# A Helical Minibinder Against an NYN Domain-Containing Protein

Target sequence: MMDNFSEFKFYRAFGSPISNGIHENLFIDGTRKPTHMPLDVHHIIDDWFMSKFNIKPRSSTVFVGTQLKSVESYAQSKGAVIKRICFPIGSKYIYSSKIHDLYSDYKLLIMSDGYADTRNIIPLLEESNYQITNHPELIPPDFLGEIMVYCNSFYLEDL

Starting binder sequence: MSQSTVMRSFEARRKMREHLYNAKYRPENREKYINDFLETLEAYAKEFGEDEAARIAKQIIDMVQ

Modelled complex:
């Protein structure tokens, strides 16, 4: 056992093979950029989280799920793998009881008229019941939404 | 479209996605969730039109795949 890692395991898909063991969170300093979400929307969202939880999760966290089935859709490319993952004691877990995937809710918001009005993004977040904990055992095991983990490193193992 | 109408449409679309998501991932109640989806879609069609409802349903089905 890694003496500073939680025993509670989650799941994460990776686009290509990755070794077991300890990996650094390369985005801890807030460097991740969006692939699909407009940059201004990405920043509006992270600024909201910063004001509420003192973390910018879209820029700096690792996204995981509680169940294998909740991450399987992210492992569809050739060579993709799913790993069991756990985090150091003291890592912080952010999740919403109402939002499974924030990008998916954003897409629903803009679906009819083809663009997001930034006035609607903040109400979406305010109604979402986001919470933060450093106790992964408190997250319901049947929860199917994304969990954003603020961590220095993570530990990977085979399923 | 007014702000309040946009949010009402969004919340109905979110409900439809949630019903299909539950149908996929909670199969013991799949029939119930499919019926809930259809009921929500019917109400959506009455408010926003049949053509818009058909387009939205296709998009939401694709999202849940």
């Amino acid at each position: 056992m890694m003496d500073n890692f939680s025993e509670f395991k989650f799941y994460r898909a990776f686009g290509s093979p990755i070794s077991n063991g300890i990996h650094e969170n390369l985005f801890i300093d807030g460097t991740r950029k969006p692939t699909h979400m407009p940059l201004d929307v990405h920043h509006i969202i992270d600024d909201w989280f910063m004001s509420k939880f003192n973390i910018k999760p879209r820029s700096s966290t690792v996204f995981v799920g509680t169940q294998l089935k909740s991450v399987e859709s992210y492992a569809q490319s050739k060579g993709a793998v799913i790993k069991r993952i756990c985090f150091p004691i003291g890592s912080k877990y952010i999740y919403s009881s109402k939002i499974h995937d924030l990008y998916s809710d954003y897409k629903l918001l803009i679906m009819s008229d083809g663009y997001a009005d930034t006035r609607n993004i903040i109400p979406l977040l305010e109604e979402s019941n986001y919470q933060i904990t450093n106790h992964p055992e408190l997250i319901p095991p049947d929860f199917l939404g994304e969990i954003m983990v603020y961590c220095n490193s993570f530990y990977l193992e085979d399923l | 479209m007014s702000q309040s109408t946009v949010m009402r449409s969004f919340e109905a679309r979110r409900k439809m996605r949630e019903h299909l998501y539950n149908a996929k991932y909670r199969p013991e109640n799949r029939e119930k969730y499919i019926n809930d989806f259809l009921e929500t879609l019917e109400a959506y069609a009455k408010e926003f039109g049949e053509d818009e409802a058909a387009r939205i349903a296709k998009q939401i089905i694709d999202m849940v795949q």

The site on this NYN domain-containing protein centred on a helix bearing Ser104, Asp105, Lys107, Leu108 and Leu109. Around it lay loop residues, including His100, Met111 and Leu144, and another helix bearing Asn120, Leu124 and Glu127. The 65-residue binder met this surface with its helices 1 and 3. Every residue numbered above 65 here belongs to the target.

All structures were predicted and all changes in binding were judged by a computational model, with nothing measured. Each round mutated the best design so far, called the reference, and was compared with it.

## Round 1: M63H

The binder's Met63, on helix 3, rested against target residues Ser104, Lys107 and Leu108. With M63H the design ranked worse, and the reference stood. The variant could not be placed reliably on the target. A polar ring was probably a poor substitute for a flexible, nonpolar chain.

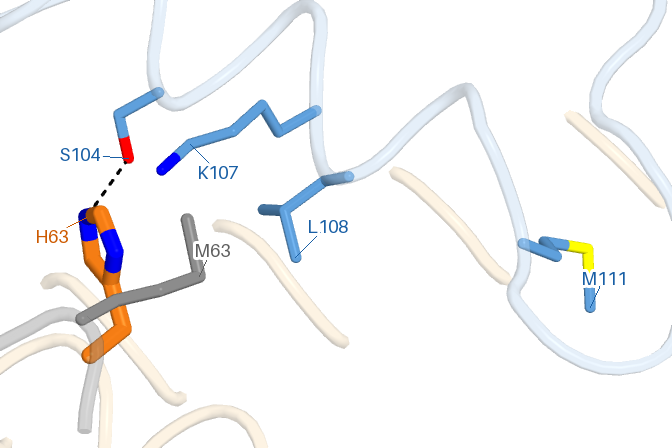
M63H near target Ser104, Lys107, Leu108 and Met111, with the old side chain gray, the new one orange and the target's residues blue. Each close-up shows one of several predicted models, with close polar atoms joined by dashes; the text goes by what most predictions agree on, which may be fewer bonds.

## Round 2: R17K

On binder helix 1, Arg17 formed a salt bridge with target Asp105, hydrogen-bonded to Ser104 and lay against Leu108. R17K left predicted binding about the same and was not kept. Lysine reproduced these contacts, which may explain the tie, although binder Ile56 parted from target Met111.

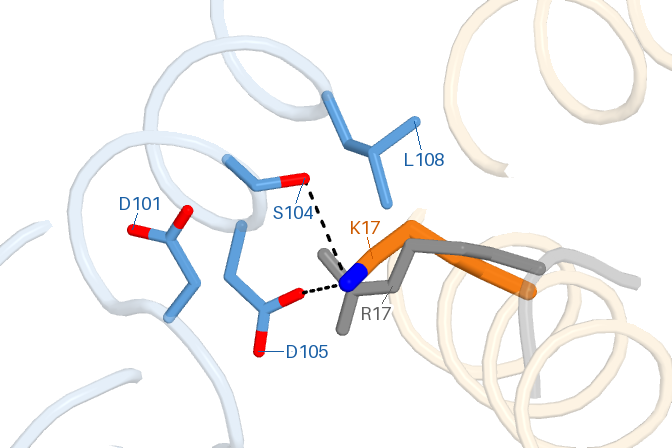
R17K beside target Asp101, Ser104, Asp105 and Leu108.

## Round 3: E11R

E11R reversed the charge of Glu11, a helix 1 residue with no lasting target contact. Predicted binding was stronger, and the variant became the reference. Arg11 formed a salt bridge with target Glu127, so the gain plausibly came from offering that carboxylate an opposite charge.

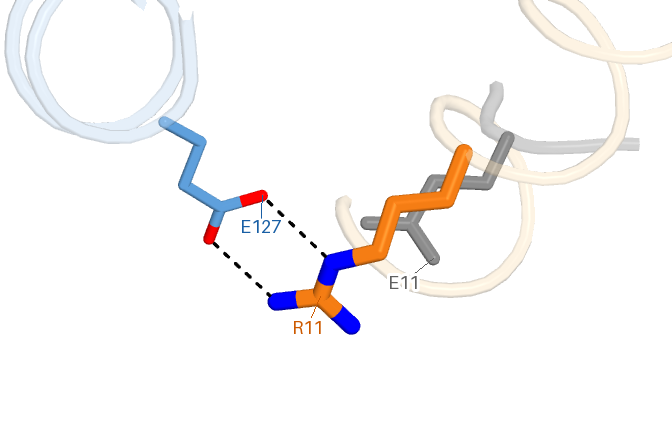
E11R and target Glu127.

## Round 4: R14F, R17V and R26F

These mutations replaced binder arginines with hydrophobic residues. Arg14 had engaged target Asp105 and Ser128, Arg17 had contacted Ser104, Asp105 and Leu108, and the loop residue Arg26 had paired with Asp142. The variant was predicted to bind far worse and was dropped. It had no dependable bound arrangement. Removing so much charge complementarity was a likely cause, though no single mutation could be blamed.

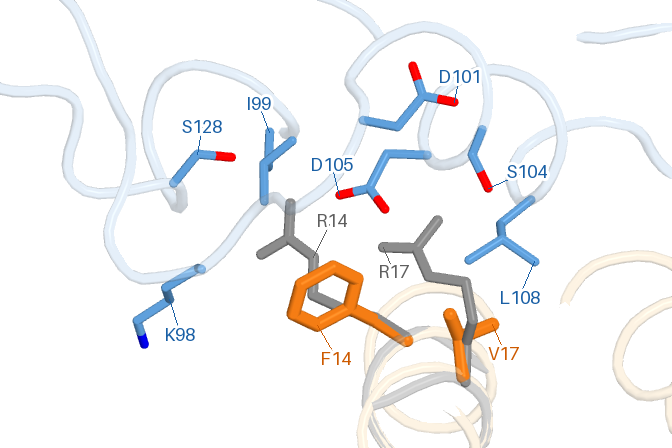
R14F and R17V laid onto the reference's pose, near target Ser104, Asp105, Leu108 and Ser128.

## Round 5: F10Y

Phe10 of binder helix 1 sat among target Asp105, Leu108, Leu109 and Leu124, and F10Y added a hydroxyl to its ring. The design ranked better and was carried forward. Tyr10 preserved the packing and hydrogen-bonded to Asp105, apparently suiting a leucine-rich patch with an acidic edge. Meanwhile, binder Arg14 lost its bonds to Asp105 and Ser128 and came close to the target's positively charged Lys98.

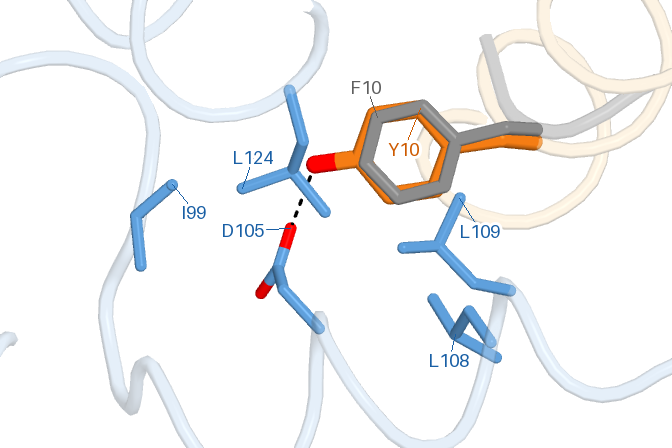
F10Y among target Asp105, Leu108, Leu109 and Leu124.

## Round 6: R11K

R11K substituted lysine for the binder arginine paired with target Glu127. Predicted binding weakened, so Arg11 stayed. Lysine retained the salt bridge and also leaned against Glu127, so the contacts alone did not explain the loss. Arginine's broad guanidinium group may have met the carboxylate with better geometry.

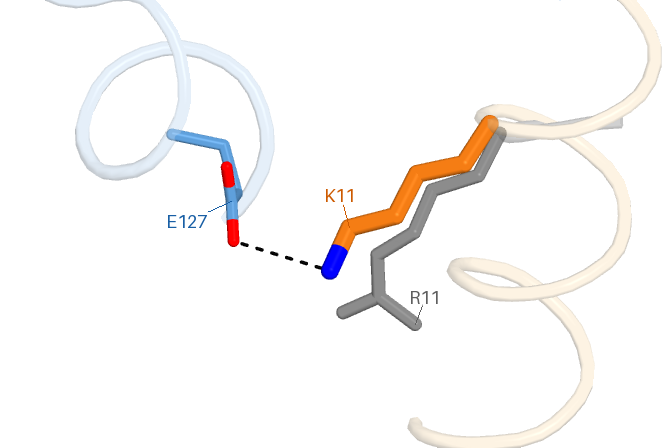
R11K next to target Glu127.

## Round 7: R11A

The same binder arginine, still paired with target Glu127, was cut back to a methyl side chain by R11A. By the model, this variant was less likely to bind, and it was set aside. Ala11 made no persistent target contact. Losing the salt bridge probably outweighed new packing between binder Met7 and target Leu124.

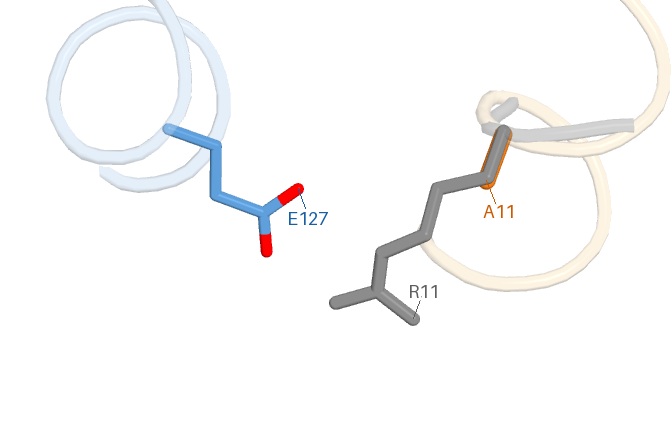
R11A with target Glu127.

## Round 8: Y10Q, R13M and R17S

This round altered one face of binder helix 1. Tyr10 had bonded to target Asp105 amid the leucines, and Arg17 had contacted Asp105 and Leu108. Arg13 had hydrogen-bonded to the backbone of Leu108 and Ile110 while lying against Leu108 and Met111. The combination ranked far worse and was discarded. The model found no convincing placement for it, perhaps because aromatic packing and polar anchoring were removed together.

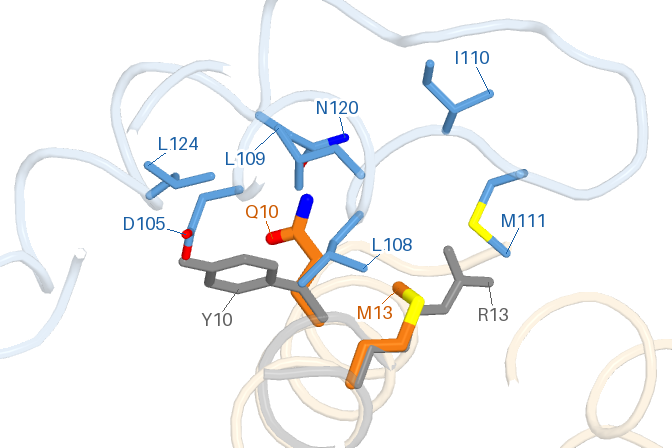
Y10Q and R13M superimposed on the reference's pose, with target Asp105, Leu108, Ile110, Met111 and Leu124.

## Round 9: R13W

R13W changed only the binder's Arg13, which lay across target Leu108 and Met111 and bonded to the nearby backbone. Predicted binding was far weaker, and arginine was retained. The variant's position on the target was uncertain. A bulky, rigid indole presumably could not match arginine's reach in donating hydrogen bonds to backbone carbonyls.

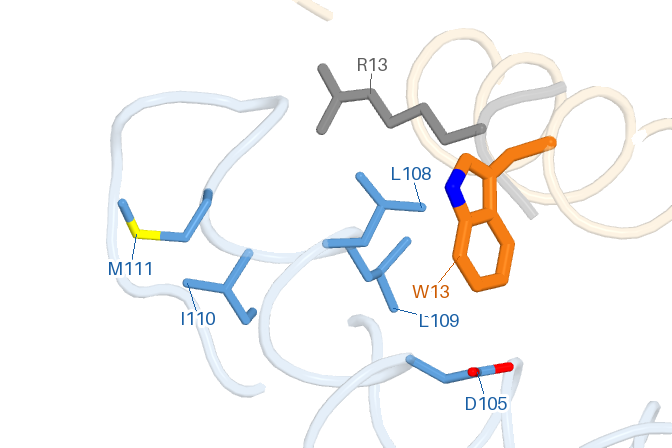
R13W near target Leu108, Ile110 and Met111.

## Round 10: R14I

Binder Arg14, on helix 1, lay near the like charge of target Lys98. With R14I the design was predicted to bind far better, and it became the reference. Ile14 only grazed target Asp105 and Leu108. Elsewhere, binder Gln3, Met7 and Ser9 gained packing against Pro123, Leu124 and Met111, respectively, while Tyr21 left His100 and Tyr25 left Leu144. Relief of repulsion or a small resettling of the helix may have helped in this particular sequence.

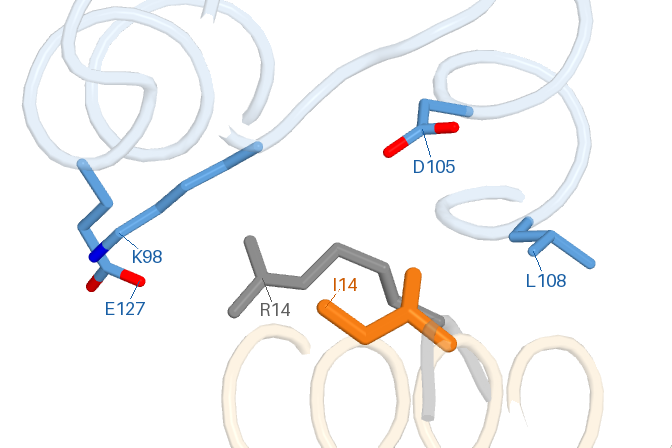
R14I with target Lys98, Asp105, Leu108 and Glu127.

## Round 11: Y21I

Farther along binder helix 1, Tyr21 rested on target Leu144. Y21I made no appreciable difference to the ranking, and the reference was unchanged. Ile21 had no stable partner, and binder Met63 lost touch with target Ser104. The tyrosine's packing therefore seemed to contribute little.

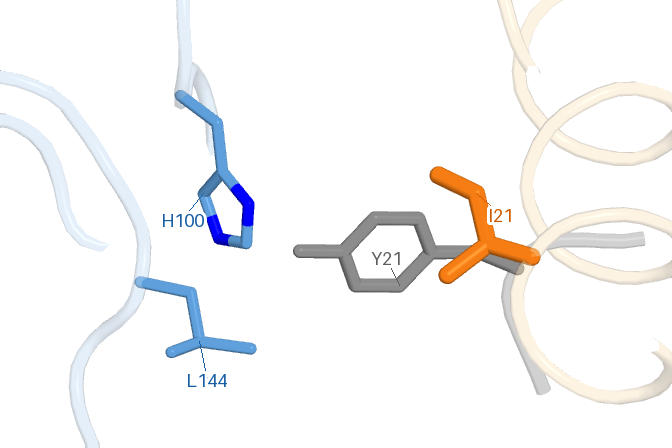
Y21I near target His100 and Leu144.

## Round 12: S9M

S9M lengthened Ser9, a small helix 1 residue touching target Met111. The variant was predicted to bind worse and was not adopted. Met9 still met Met111, and binder Arg17 and Gln59 gained hydrogen bonds to the target. However, binder Gln3, Met7 and Glu52 lost their packing against Pro123, Leu124 and Met111, respectively. In this background, the larger side chain may have disturbed the surrounding fit.

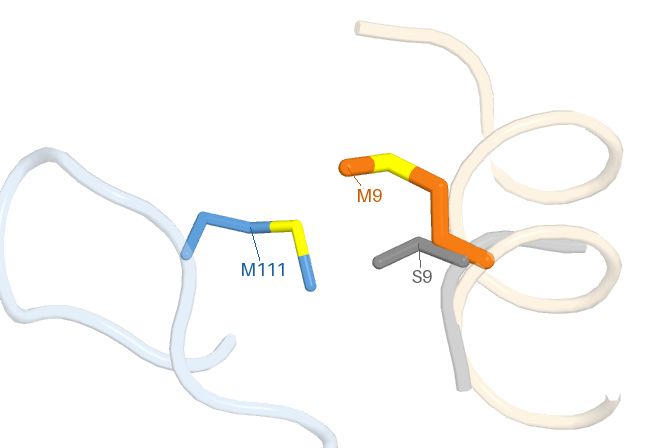
S9M beside target Met111.

## Round 13: R17H

In the reference, binder Arg17 paired with target Asp105 and lay against Leu108. R17H made predicted binding far weaker, so the reference held. His17 kept the leucine contact but lost the salt bridge, and several contacts near the binder's N-terminus disappeared, despite gains at Ile14 and Tyr21. A short, polar, largely neutral ring may have supplied neither a useful charge nor a good hydrophobic surface.

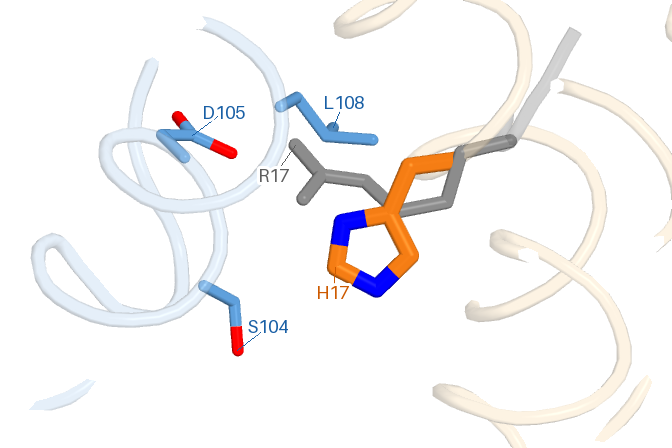
R17H with target Ser104, Asp105 and Leu108.

## Round 14: M63L

M63L put a branched hydrophobic residue in place of binder Met63, which spanned target Ser104, Lys107 and Leu108. The design ranked far worse, and methionine stayed. Leu63 merely brushed Ser104 and Lys107 and no longer reached Leu108, while binder Tyr21 lost target Leu144. Together with M63H, this suggested that methionine's length and flexibility mattered as well as its nonpolar character.

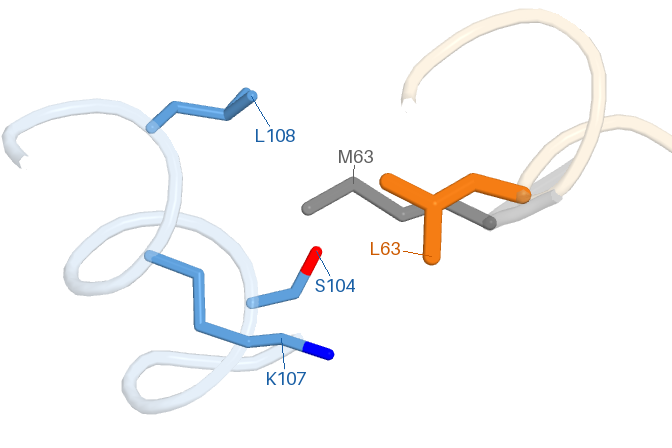
M63L beside target Ser104, Lys107 and Leu108.

## Round 15: Y10K

The binder's Tyr10 hydrogen-bonded to target Asp105 and nestled against Leu108, Leu109 and Leu124. The model rated Y10K far less likely to bind, and it was not kept. No trustworthy complex emerged. Although lysine could in principle pair with aspartate, it probably could not replace an aromatic ring among the leucines.

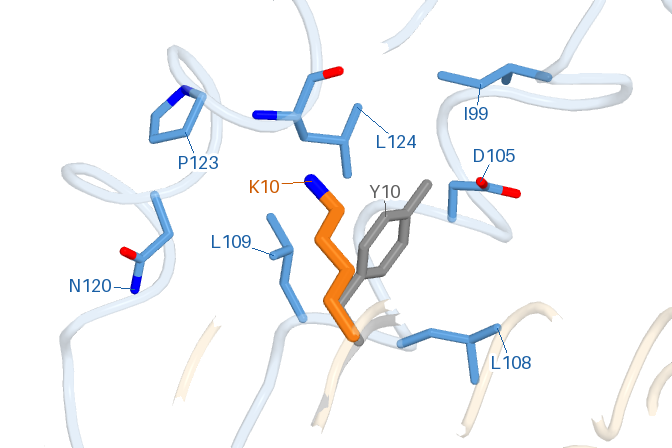
Y10K laid onto the reference's pose, among target Asp105, Leu108, Leu109 and Leu124.

## Round 16: S9M, I14R and Y21I

This round combined S9M and Y21I with a return to arginine at position 14. Binder Ser9 had touched target Met111, Ile14 had skimmed Asp105 and Leu108, and Tyr21 had rested on Leu144. Predicted binding was stronger, and all three mutations entered the reference.

Met9 lay against target Met111, Ile21 met His100, and Arg14 again approached Lys98. Binder Arg17 gave up Leu108 but gained a salt bridge to Asp101 and a hydrogen bond to Ser104, while Tyr25 reached Ser70. The single mutations had not foreshadowed this result, so the benefit seemed to depend on the combination, perhaps through a shift in how helix 1 sat.

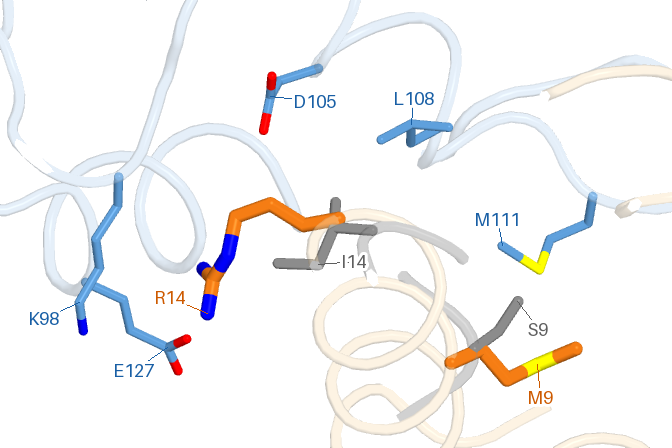
I14R and S9M with target Lys98, Asp105, Leu108 and Met111.

## Round 17: R17L, E18D and R55N

Before these mutations, binder Arg17 bonded to target Asp101, Ser104 and Asp105, its neighbour Glu18 hydrogen-bonded to His100, and Arg55 on helix 3 touched Ser112. The variant ranked about level with the reference and did not replace it. Leu17 settled against Leu108, Asp18 kept the bond to His100, and Asn55 had no regular contact. Hydrophobic packing may have offset the lost salt bridges, although the individual effects could not be separated.

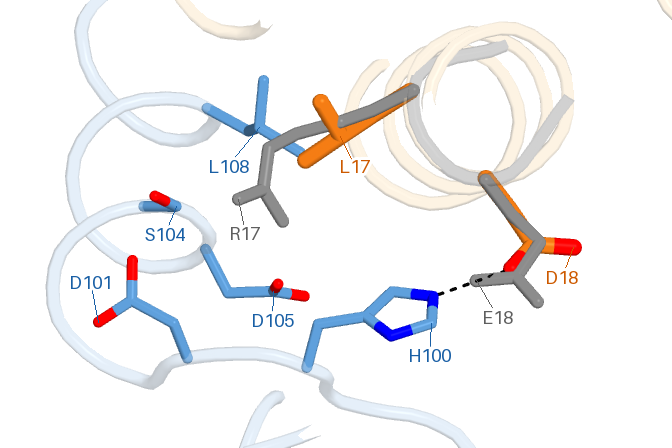
R17L and E18D near target His100, Asp101, Ser104, Asp105 and Leu108.

## The best design and what the target favored

The best design came from round 16: MSQSTVMRMYRARRKMREHLINAKYRPENREKYINDFLETLEAYAKEFGEDEAARIAKQIIDMVQ

It differed from the start by S9M, F10Y, E11R and Y21I, and it was predicted to bind far better, through a confidently modelled interface.

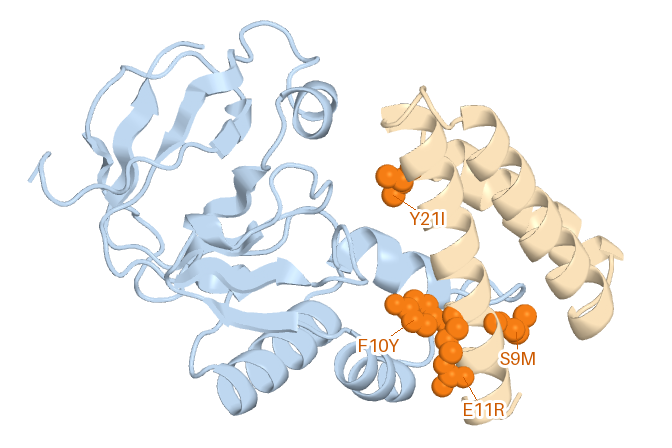
The whole final complex, with the target pale blue, the binder pale orange and the side chains that differ from the start as orange spheres.

The predictions favored a binder anchored around the target's Leu108. Binder position 10 did best with tyrosine, whose ring covered the leucine patch while its hydroxyl reached Asp105. Arginine was preferred at position 13, where it bonded to the target backbone, and at position 11, where it paired with Glu127. On helix 3, position 63 called for methionine's long, flexible, nonpolar side chain.

Binder position 17 accepted arginine or lysine facing the target's Asp105, and leucine was tolerated in one combination. Positions 9, 14 and 21 depended on their context and were best judged together: isoleucine at 14 was strongly favored as a single change, yet the top design carried arginine there alongside Met9 and Ile21.

The choices to avoid, by the model, were lysine at 10, tryptophan at 13, histidine at 17, leucine or histidine at 63, and glutamate, alanine or lysine in place of Arg11. Stripping several anchoring side chains from helix 1 at once was also strongly disfavored.